# Designing a nanobody against a GIY-YIG protein

The target is a GIY-YIG domain-containing protein from the Parcubacteria group, possibly one domain of a longer chain. Its site combines a strand, nearby loops and a helical surface where lysines and arginines lie beside hydrophobic residues.

Target sequence: MDSGIVYLLFSLKDHKTYLGSTDNLDRRMGEHNAGKTFSTKNRRPLKLVYKEIFDTILEARNRERYLKSRKGRKELRDIFISLNIGE

Starting nanobody sequence: QVQLQESGGGSVQAGGSLRLSCVASGSTSGIELMDWYRQAPGKQRELVAGIDDDGDKEYGDFVKGRFTISRDNAKNTVYLQMDSLKPEDTAVYYCAALDIEDDYIYNLYWGHGTQVTVSS

Co-folded model of the target and the binder:
Amino acid sequence: MDSGIVYLLFSLKDHKTYLGSTDNLDRRMGEHNAGKTFSTKNRRPLKLVYKEIFDTILEARNRERYLKSRKGRKELRDIFISLNIGE
Amino acid sequence: QVQLQESGGGSVQAGGSLRLSCVASGSTSGIELMDWYRQAPGKQRELVAGIDDDGDKEYGDFVKGRFTISRDNAKNTVYLQMDSLKPEDTAVYYCAALDIEDDYIYNLYWGHGTQVTVSS
């Protein structure tokens, strides 16, 4: 029962995004908001704007890796457009 | 910051050709994808063509070989050669760029658009 979540954060400070994956989104958001994540501590406040839910954390990790790949970046771009990011 | 400026739009009769240009300026070293989108009044924005930093290309289904995207890396410029234009190609054409600053900071930039009008 270890589901996985790919999630996208939007920084209200720099208007840019953060893409990650986790097995516990509530815990992970708590870490981001508390400034415990080096890559986002200076980018707060952060807003969760998108998530995908998977049956396993392994599937979520693979999805995150795919979206960050050259092939998957086209799909990530389409997600951004659907969310009006960059507009 | 990345700024995108389109040019080359205008009016043409059906069957004609136009060539659009999009120049990227500013902090351009992280641009991985450059795309053309179009939007007609009352319709959803749709992908026309895209090209990545390796030169791999994609086209919207409606293009059917009529348009060609190309890139001049030295000038940070992407071109859209539009041939065999039809009235249904009438739209504002937008340039977009996907910029990546590190493994997890992703940015999407848009140009202001250039009007293409194709008359019967």

All structures and effects on binding are computed rather than measured. Residues are numbered sequentially along each chain, without an antibody numbering scheme. Every mutation is in the binder, and each mutant is compared with the parent sequence, the best design so far.

## 1. Y104H

In CDR3, Y104 rests against target Y18 and S39. What happens with a smaller, more polar ring?

Result: Y104H is predicted to be very helpful and enters the parent sequence. H104 keeps the Y18 contact and hydrogen-bonds to target K68 and the L19 backbone, including a backbone-to-backbone bond with L19. The smaller residue probably lets the loop settle against the strand.

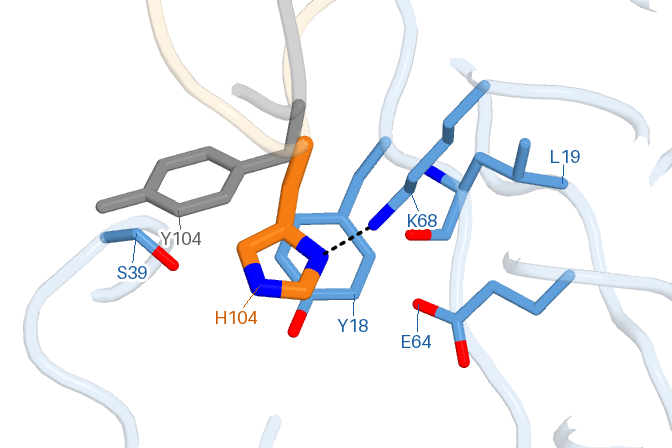
Y104H beside target Y18, L19, S39 and K68, with the old side chain gray, the new one orange and target residues blue. These views use one predicted model apiece and draw its polar contacts as dashes; only those that persist from model to model count as bonds in the text.

## 2. D54V, I100V and L108M

D54 in CDR2 forms a salt bridge with target R70, while CDR3's I100 and L108 touch target R73 and F80. How do two valines and a methionine compare?

Result: The combination is predicted to be harmless, and the parent sequence stays. V54 touches R70, V100 loses steady contact, and M108 shifts to target R77, I81 and I85. Gains and losses may cancel.

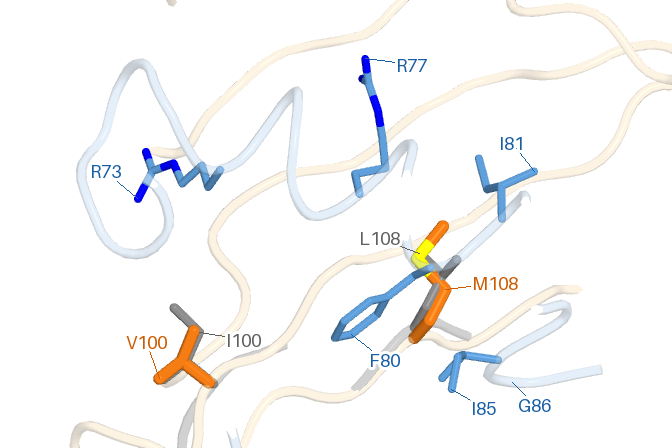
L108M and I100V near target R73, R77, F80, I81 and I85.

## 3. D35P, D53Y and L98W

D35 in CDR1 and D53 in CDR2 pair with target R77 and R70, and L98 in CDR3 meets target R73 and F80. What do a proline and two aromatics do?

Result: This mutant is predicted to be very harmful and is dropped. W98 adds target L76 and R77, but P35 and Y53 make no lasting contact. Lost salt bridges, backbone strain or crowding could each be responsible.

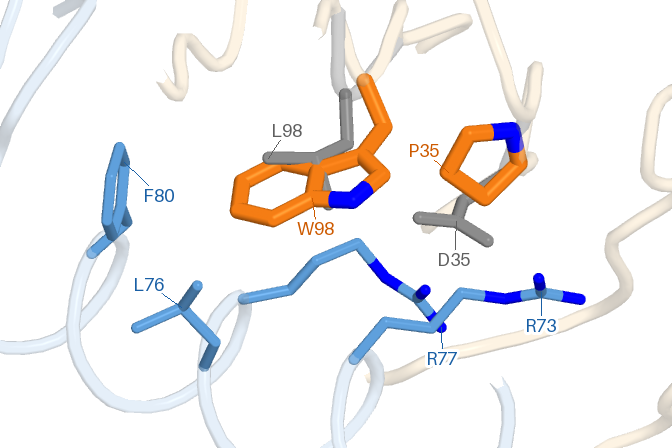
L98W and D35P with target R73, L76, R77 and F80.

## 4. L33I

L33 in CDR1 lies against target R73 and K74. Does moving its branch point matter?

Result: The prediction is very harmful, so leucine stays. I33 touches only R73, and the hydrogen bond to the target T17 backbone passes from binder Y106 to N107. Losing K74 may matter, though the contacts do not fully explain so large an effect.

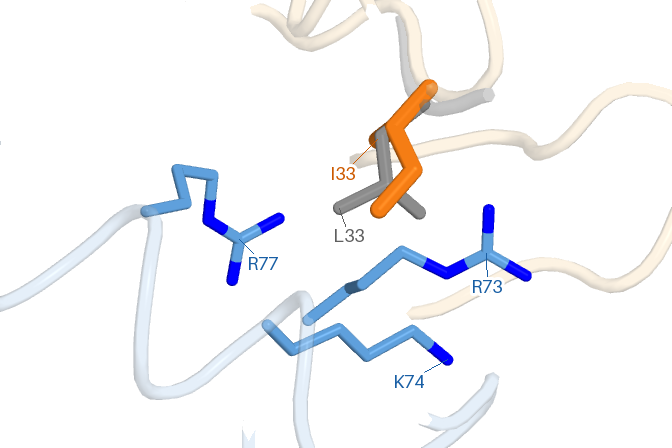
L33I near target R73, K74 and R77.

## 5. E32D

E32 in CDR1 lies along target R73 and forms a salt bridge with it. What if the acid is shorter?

Result: E32D is predicted to be helpful and is carried forward. D32 bridges to both target R70 and R73, and engaging both arginines is the likely benefit. The T17 bond again passes from binder Y106 to N107, so that switch alone is unlikely to explain the previous loss.

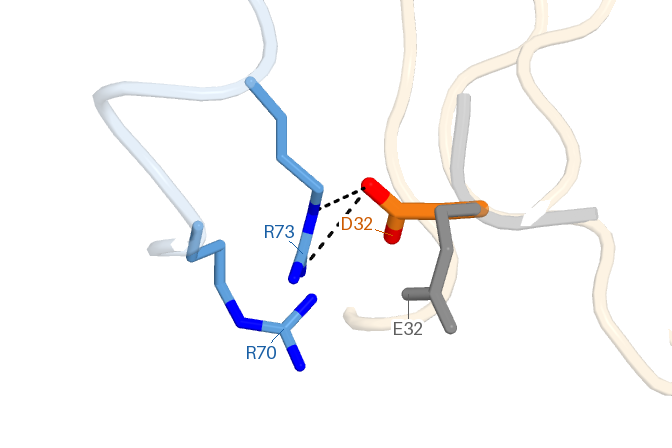
E32D with target R70 and R73.

## 6. D54Q, I100L and L108F

D54 pairs with target R70, I100 touches target R73, and L108 now covers target F80 and I81. How does an amide fare alongside two reshaped hydrophobic residues?

Result: Predicted to be harmful, the set is discarded. Q54 only grazes R70, L100 keeps R73, and F108 adds target R77, while binder L33 loses R73. No single mutation can be blamed.

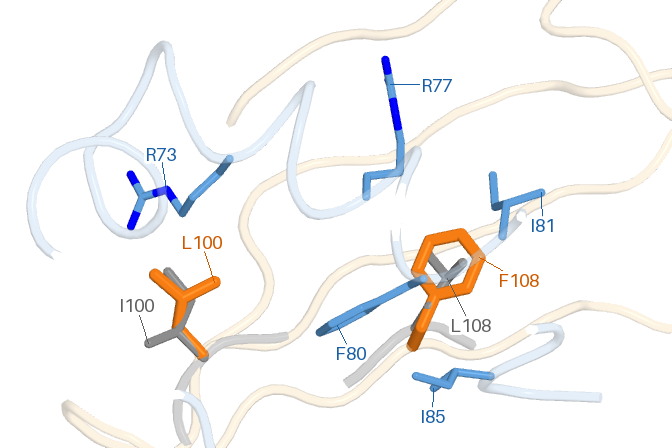
L108F and I100L near target R73, R77, F80 and I81.

## 7. L108Q

L108 sits on the hydrophobic target pair F80 and I81. What does a polar amide do there?

Result: L108Q is predicted to be harmful and is not kept. Q108 retains F80 but trades I81 for target I85, and binder Y37 loses its hydrogen bond to target R77. The patch probably prefers a nonpolar partner.

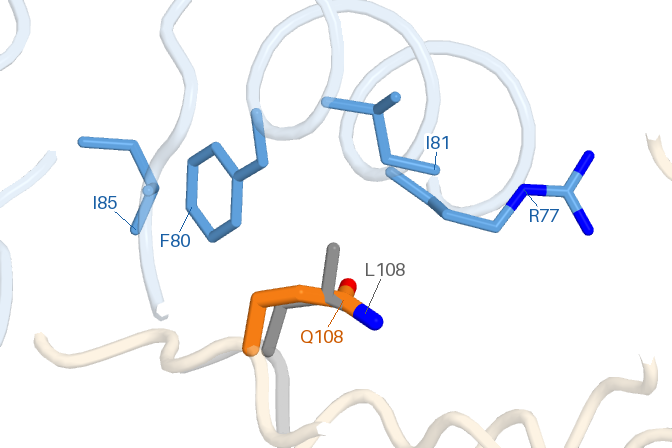
L108Q beside target F80, I81 and I85.

## 8. D52Y, E101Q and D103Y

D52 in CDR2 and E101 in CDR3 form salt bridges with target R70 and K16, and D103 has a backbone hydrogen bond to target K68. What follows when all three lose their charge?

Result: The change is predicted to be very harmful, and the acids remain. Y52 touches target R70 and K74 and bonds to the R70 backbone, Y103 keeps its K68 bond, and Q101 disengages. The added packing apparently cannot replace attraction to this positive surface.

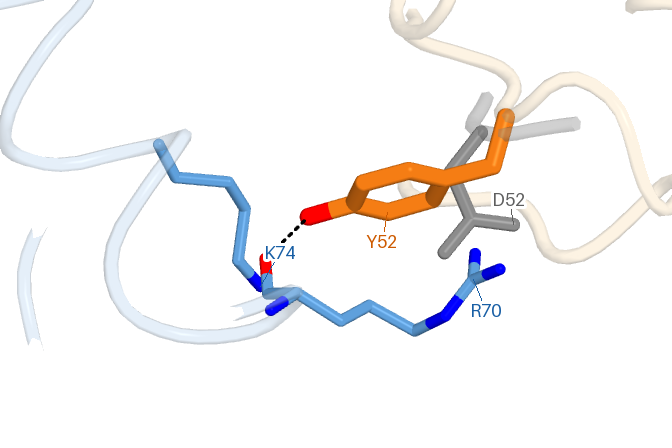
D52Y with target R70 and K74.

## 9. D53S

D53 is one of several binder acids paired with target R70. How does serine compare?

Result: D53S is predicted to be harmless, without a gain, and is not adopted. S53 hydrogen-bonds to R70, and the neighbouring acids probably supply enough charge.

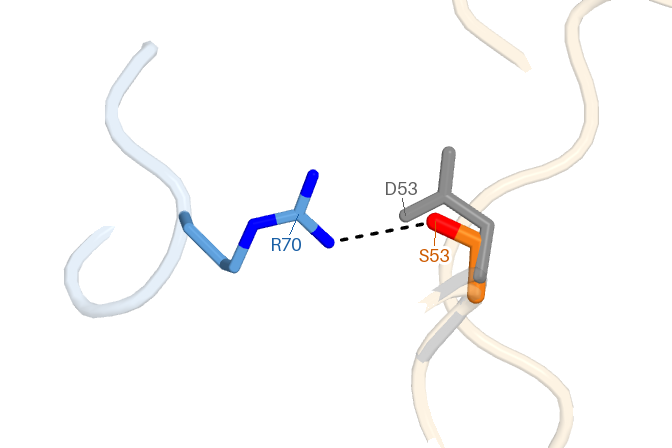
D53S beside target R70.

## 10. D54E, D102S and D103E

D54 pairs with target R70, D102 in CDR3 has no stable target partner, and D103 has its backbone bond to target K68. What comes of lengthening two acids and removing another?

Result: Together these are predicted to be helpful, and all three join the parent sequence. The new residues keep the old contact pattern, while binder D32 gains packing against target R73 and binder N107 loses its bond to target T17. These shifts offer no clear explanation.

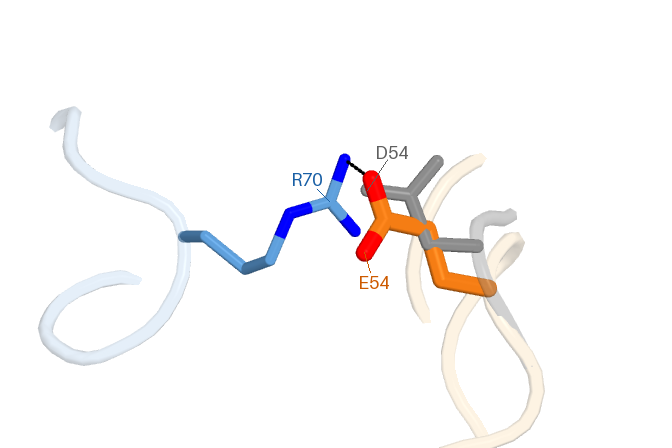
D54E beside target R70.

## 11. H104N

H104 touches target Y18 and hydrogen-bonds to target L19 and K68. What changes with an amide in place of the ring?

Result: The swap is predicted to be neutral, and histidine stays. N104 loses the K68 bond but preserves the Y18 and L19 contacts, suggesting that strand pairing is what counts here.

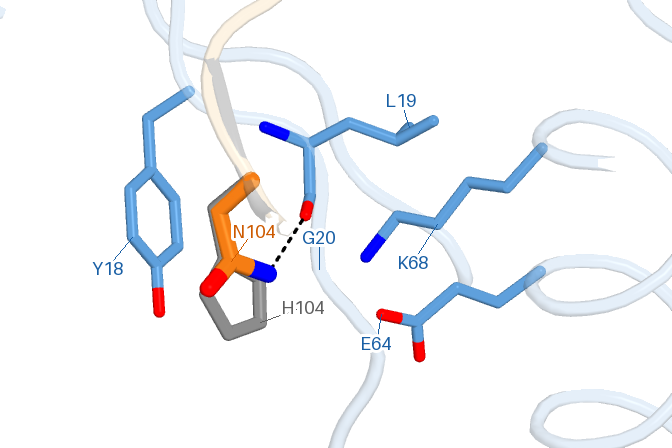
H104N near target Y18, L19 and K68.

## 12. L108E

L108 still rests on target F80 and I81. On a target rich in positive residues, how does an acid fare here?

Result: L108E is predicted to be very harmful and is rejected. The complex cannot be modelled reliably, so its contacts are unknown. The cost of burying a charge against hydrophobic residues is a plausible cause.

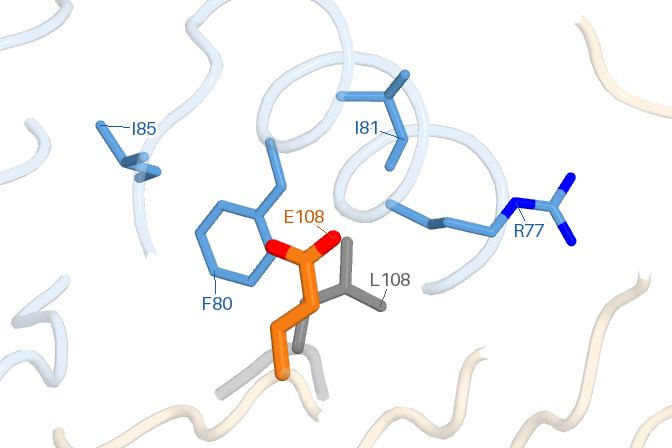
L108E with target R77, F80, I81 and I85.

## 13. D32F

D32 forms salt bridges with target R70 and R73. What if an aromatic ring takes its place?

Result: D32F is predicted to be harmless, leaving the parent sequence as it is. F32 lies against both arginines. Aromatic rings can interact favorably with arginine, which may offset the lost salt bridges.

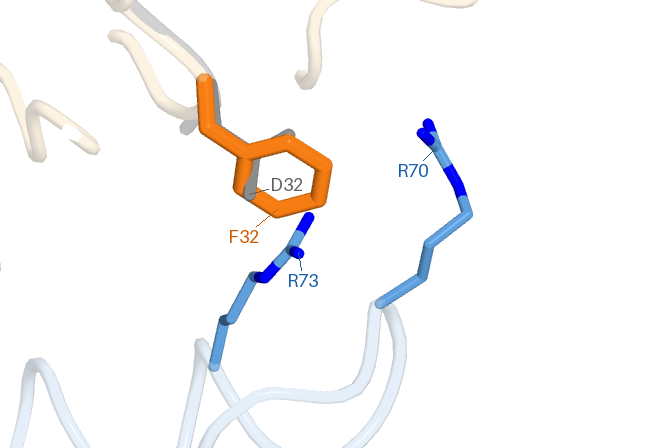
D32F with target R70 and R73.

## 14. I31L, L33I and D53S

I31 in CDR1 makes no consistent target contact, L33 now touches target K74 and R77, and D53 pairs with target R70. How do these mutations behave together?

Result: The predicted effect is neutral, and none is retained. L31 stays uninvolved, I33 meets target R73 and K74, S53 lets go of R70, and binder E54 loses its salt bridge. R70 seems to have acidic partners to spare.

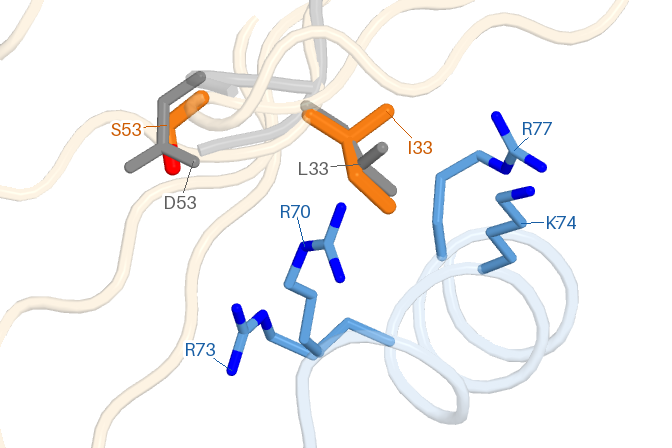
L33I and D53S near target R70, R73, K74 and R77.

## 15. E54T

E54 contacts target R70 through both packing and a salt bridge. What does a short, uncharged side chain do?

Result: E54T is predicted to be harmless but no improvement, so glutamate stays. T54 still touches R70, suggesting that this salt bridge is dispensable.

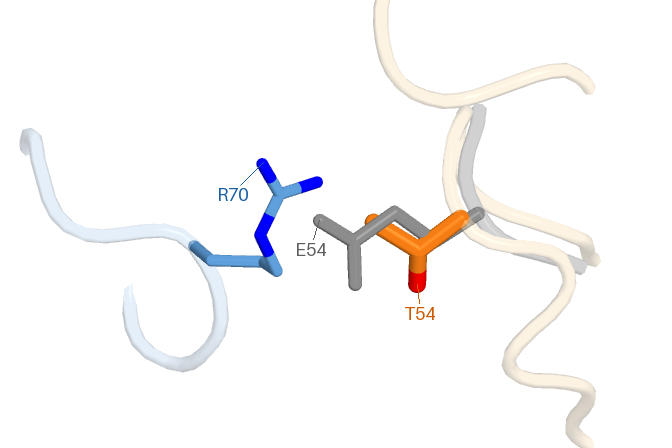
E54T beside target R70.

## 16. L33I

In the current parent sequence, L33 lies against target K74 and R77. What does isoleucine alone do in this setting?

Result: Here L33I is predicted to be harmless, though it is not adopted. I33 touches target R73 and keeps K74, which it lost in mutant 4. The intervening mutations, perhaps the adjacent E32D, may have changed how the loop sits.

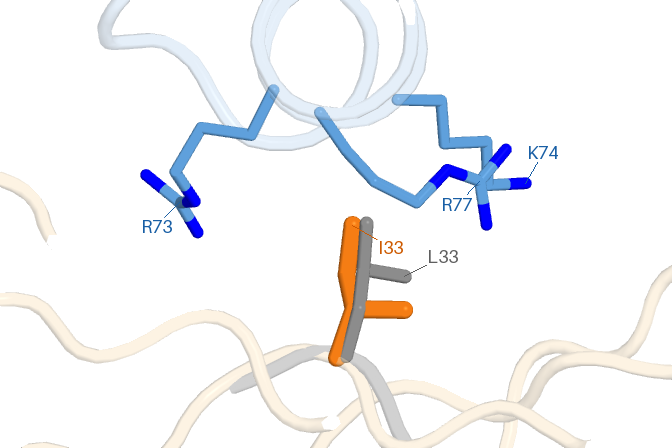
L33I with target R73, K74 and R77.

## 17. Y106F

Y106 in CDR3 nestles among target K68, R73, L76 and F80, with a backbone hydrogen bond to target T17. Does its hydroxyl matter?

Result: Removing it is predicted to be neutral, and tyrosine remains. F106 makes the same contacts, so the ring and backbone probably do the work.

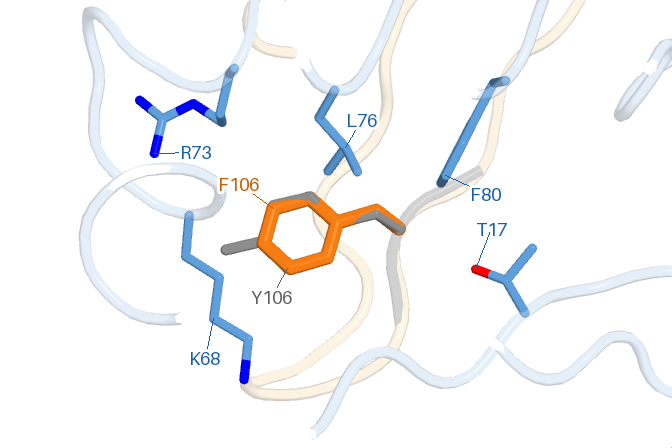
Y106F among target T17, K68, R73, L76 and F80.

## 18. L33H, D53N and I100T

L33 touches target K74 and R77, D53 pairs with target R70, and I100 leans on target R73. How do three polar replacements fare?

Result: This mutant is predicted to be very harmful and is set aside. H33 keeps only K74, N53 scarcely reaches R70, and T100 hydrogen-bonds to R73. Since D53S removes the same charge harmlessly, lost hydrophobic packing is the likelier cause, though these mutations are not tested separately.

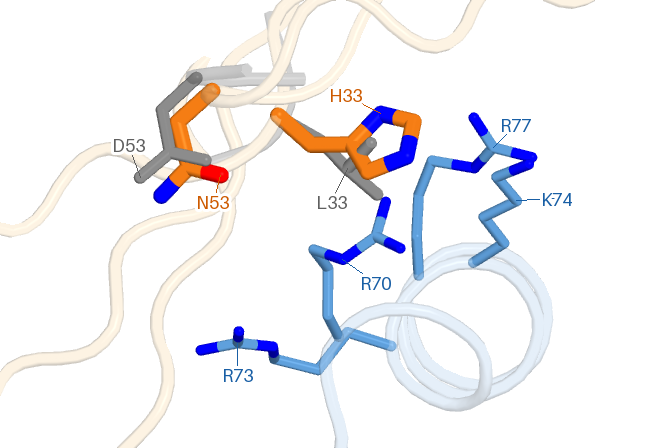
L33H and D53N near target R70, R73, K74 and R77.

## What this target wants

The best design is mutant 10, which carries E32D, D54E, D102S, D103E and Y104H and is predicted to bind far better than the starting nanobody.

Final sequence: QVQLQESGGGSVQAGGSLRLSCVASGSTSGIDLMDWYRQAPGKQRELVAGIDDEGDKEYGDFVKGRFTISRDNAKNTVYLQMDSLKPEDTAVYYCAALDIESEHIYNLYWGHGTQVTVSS

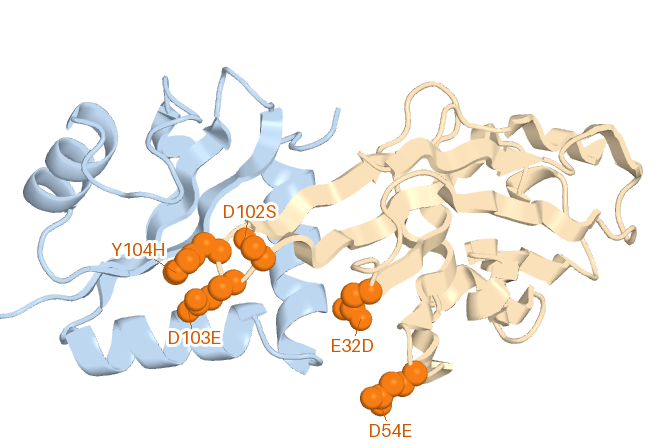
The final complex, with the target pale blue, the binder pale orange and side chains that differ from the start as orange spheres.

The predictions favor a CDR3 that pairs with the target strand, with histidine or asparagine at binder position 104 bonding to target L19. They also favor nonpolar cover for target L76, F80 and I81, supplied by an aromatic ring at binder position 106, L98, L108 and the framework residues Y37 and W110.

Around that core, they favor acids facing the target's positive residues: binder D35 and E58 at R77, D52 at R70, D56 at K74 and E101 at K16, although none is tested alone. Binder position 32 does best when it reaches both target R70 and R73, as aspartate or phenylalanine, while positions 53 and 54 can each give up their charge.

The predictions argue against polar or charged residues at binder position 108, stripping several salt-bridging acids at once, and combinations that make positions 33 and 100 polar. Even a conservative mutation such as L33I needs checking in each new parent sequence.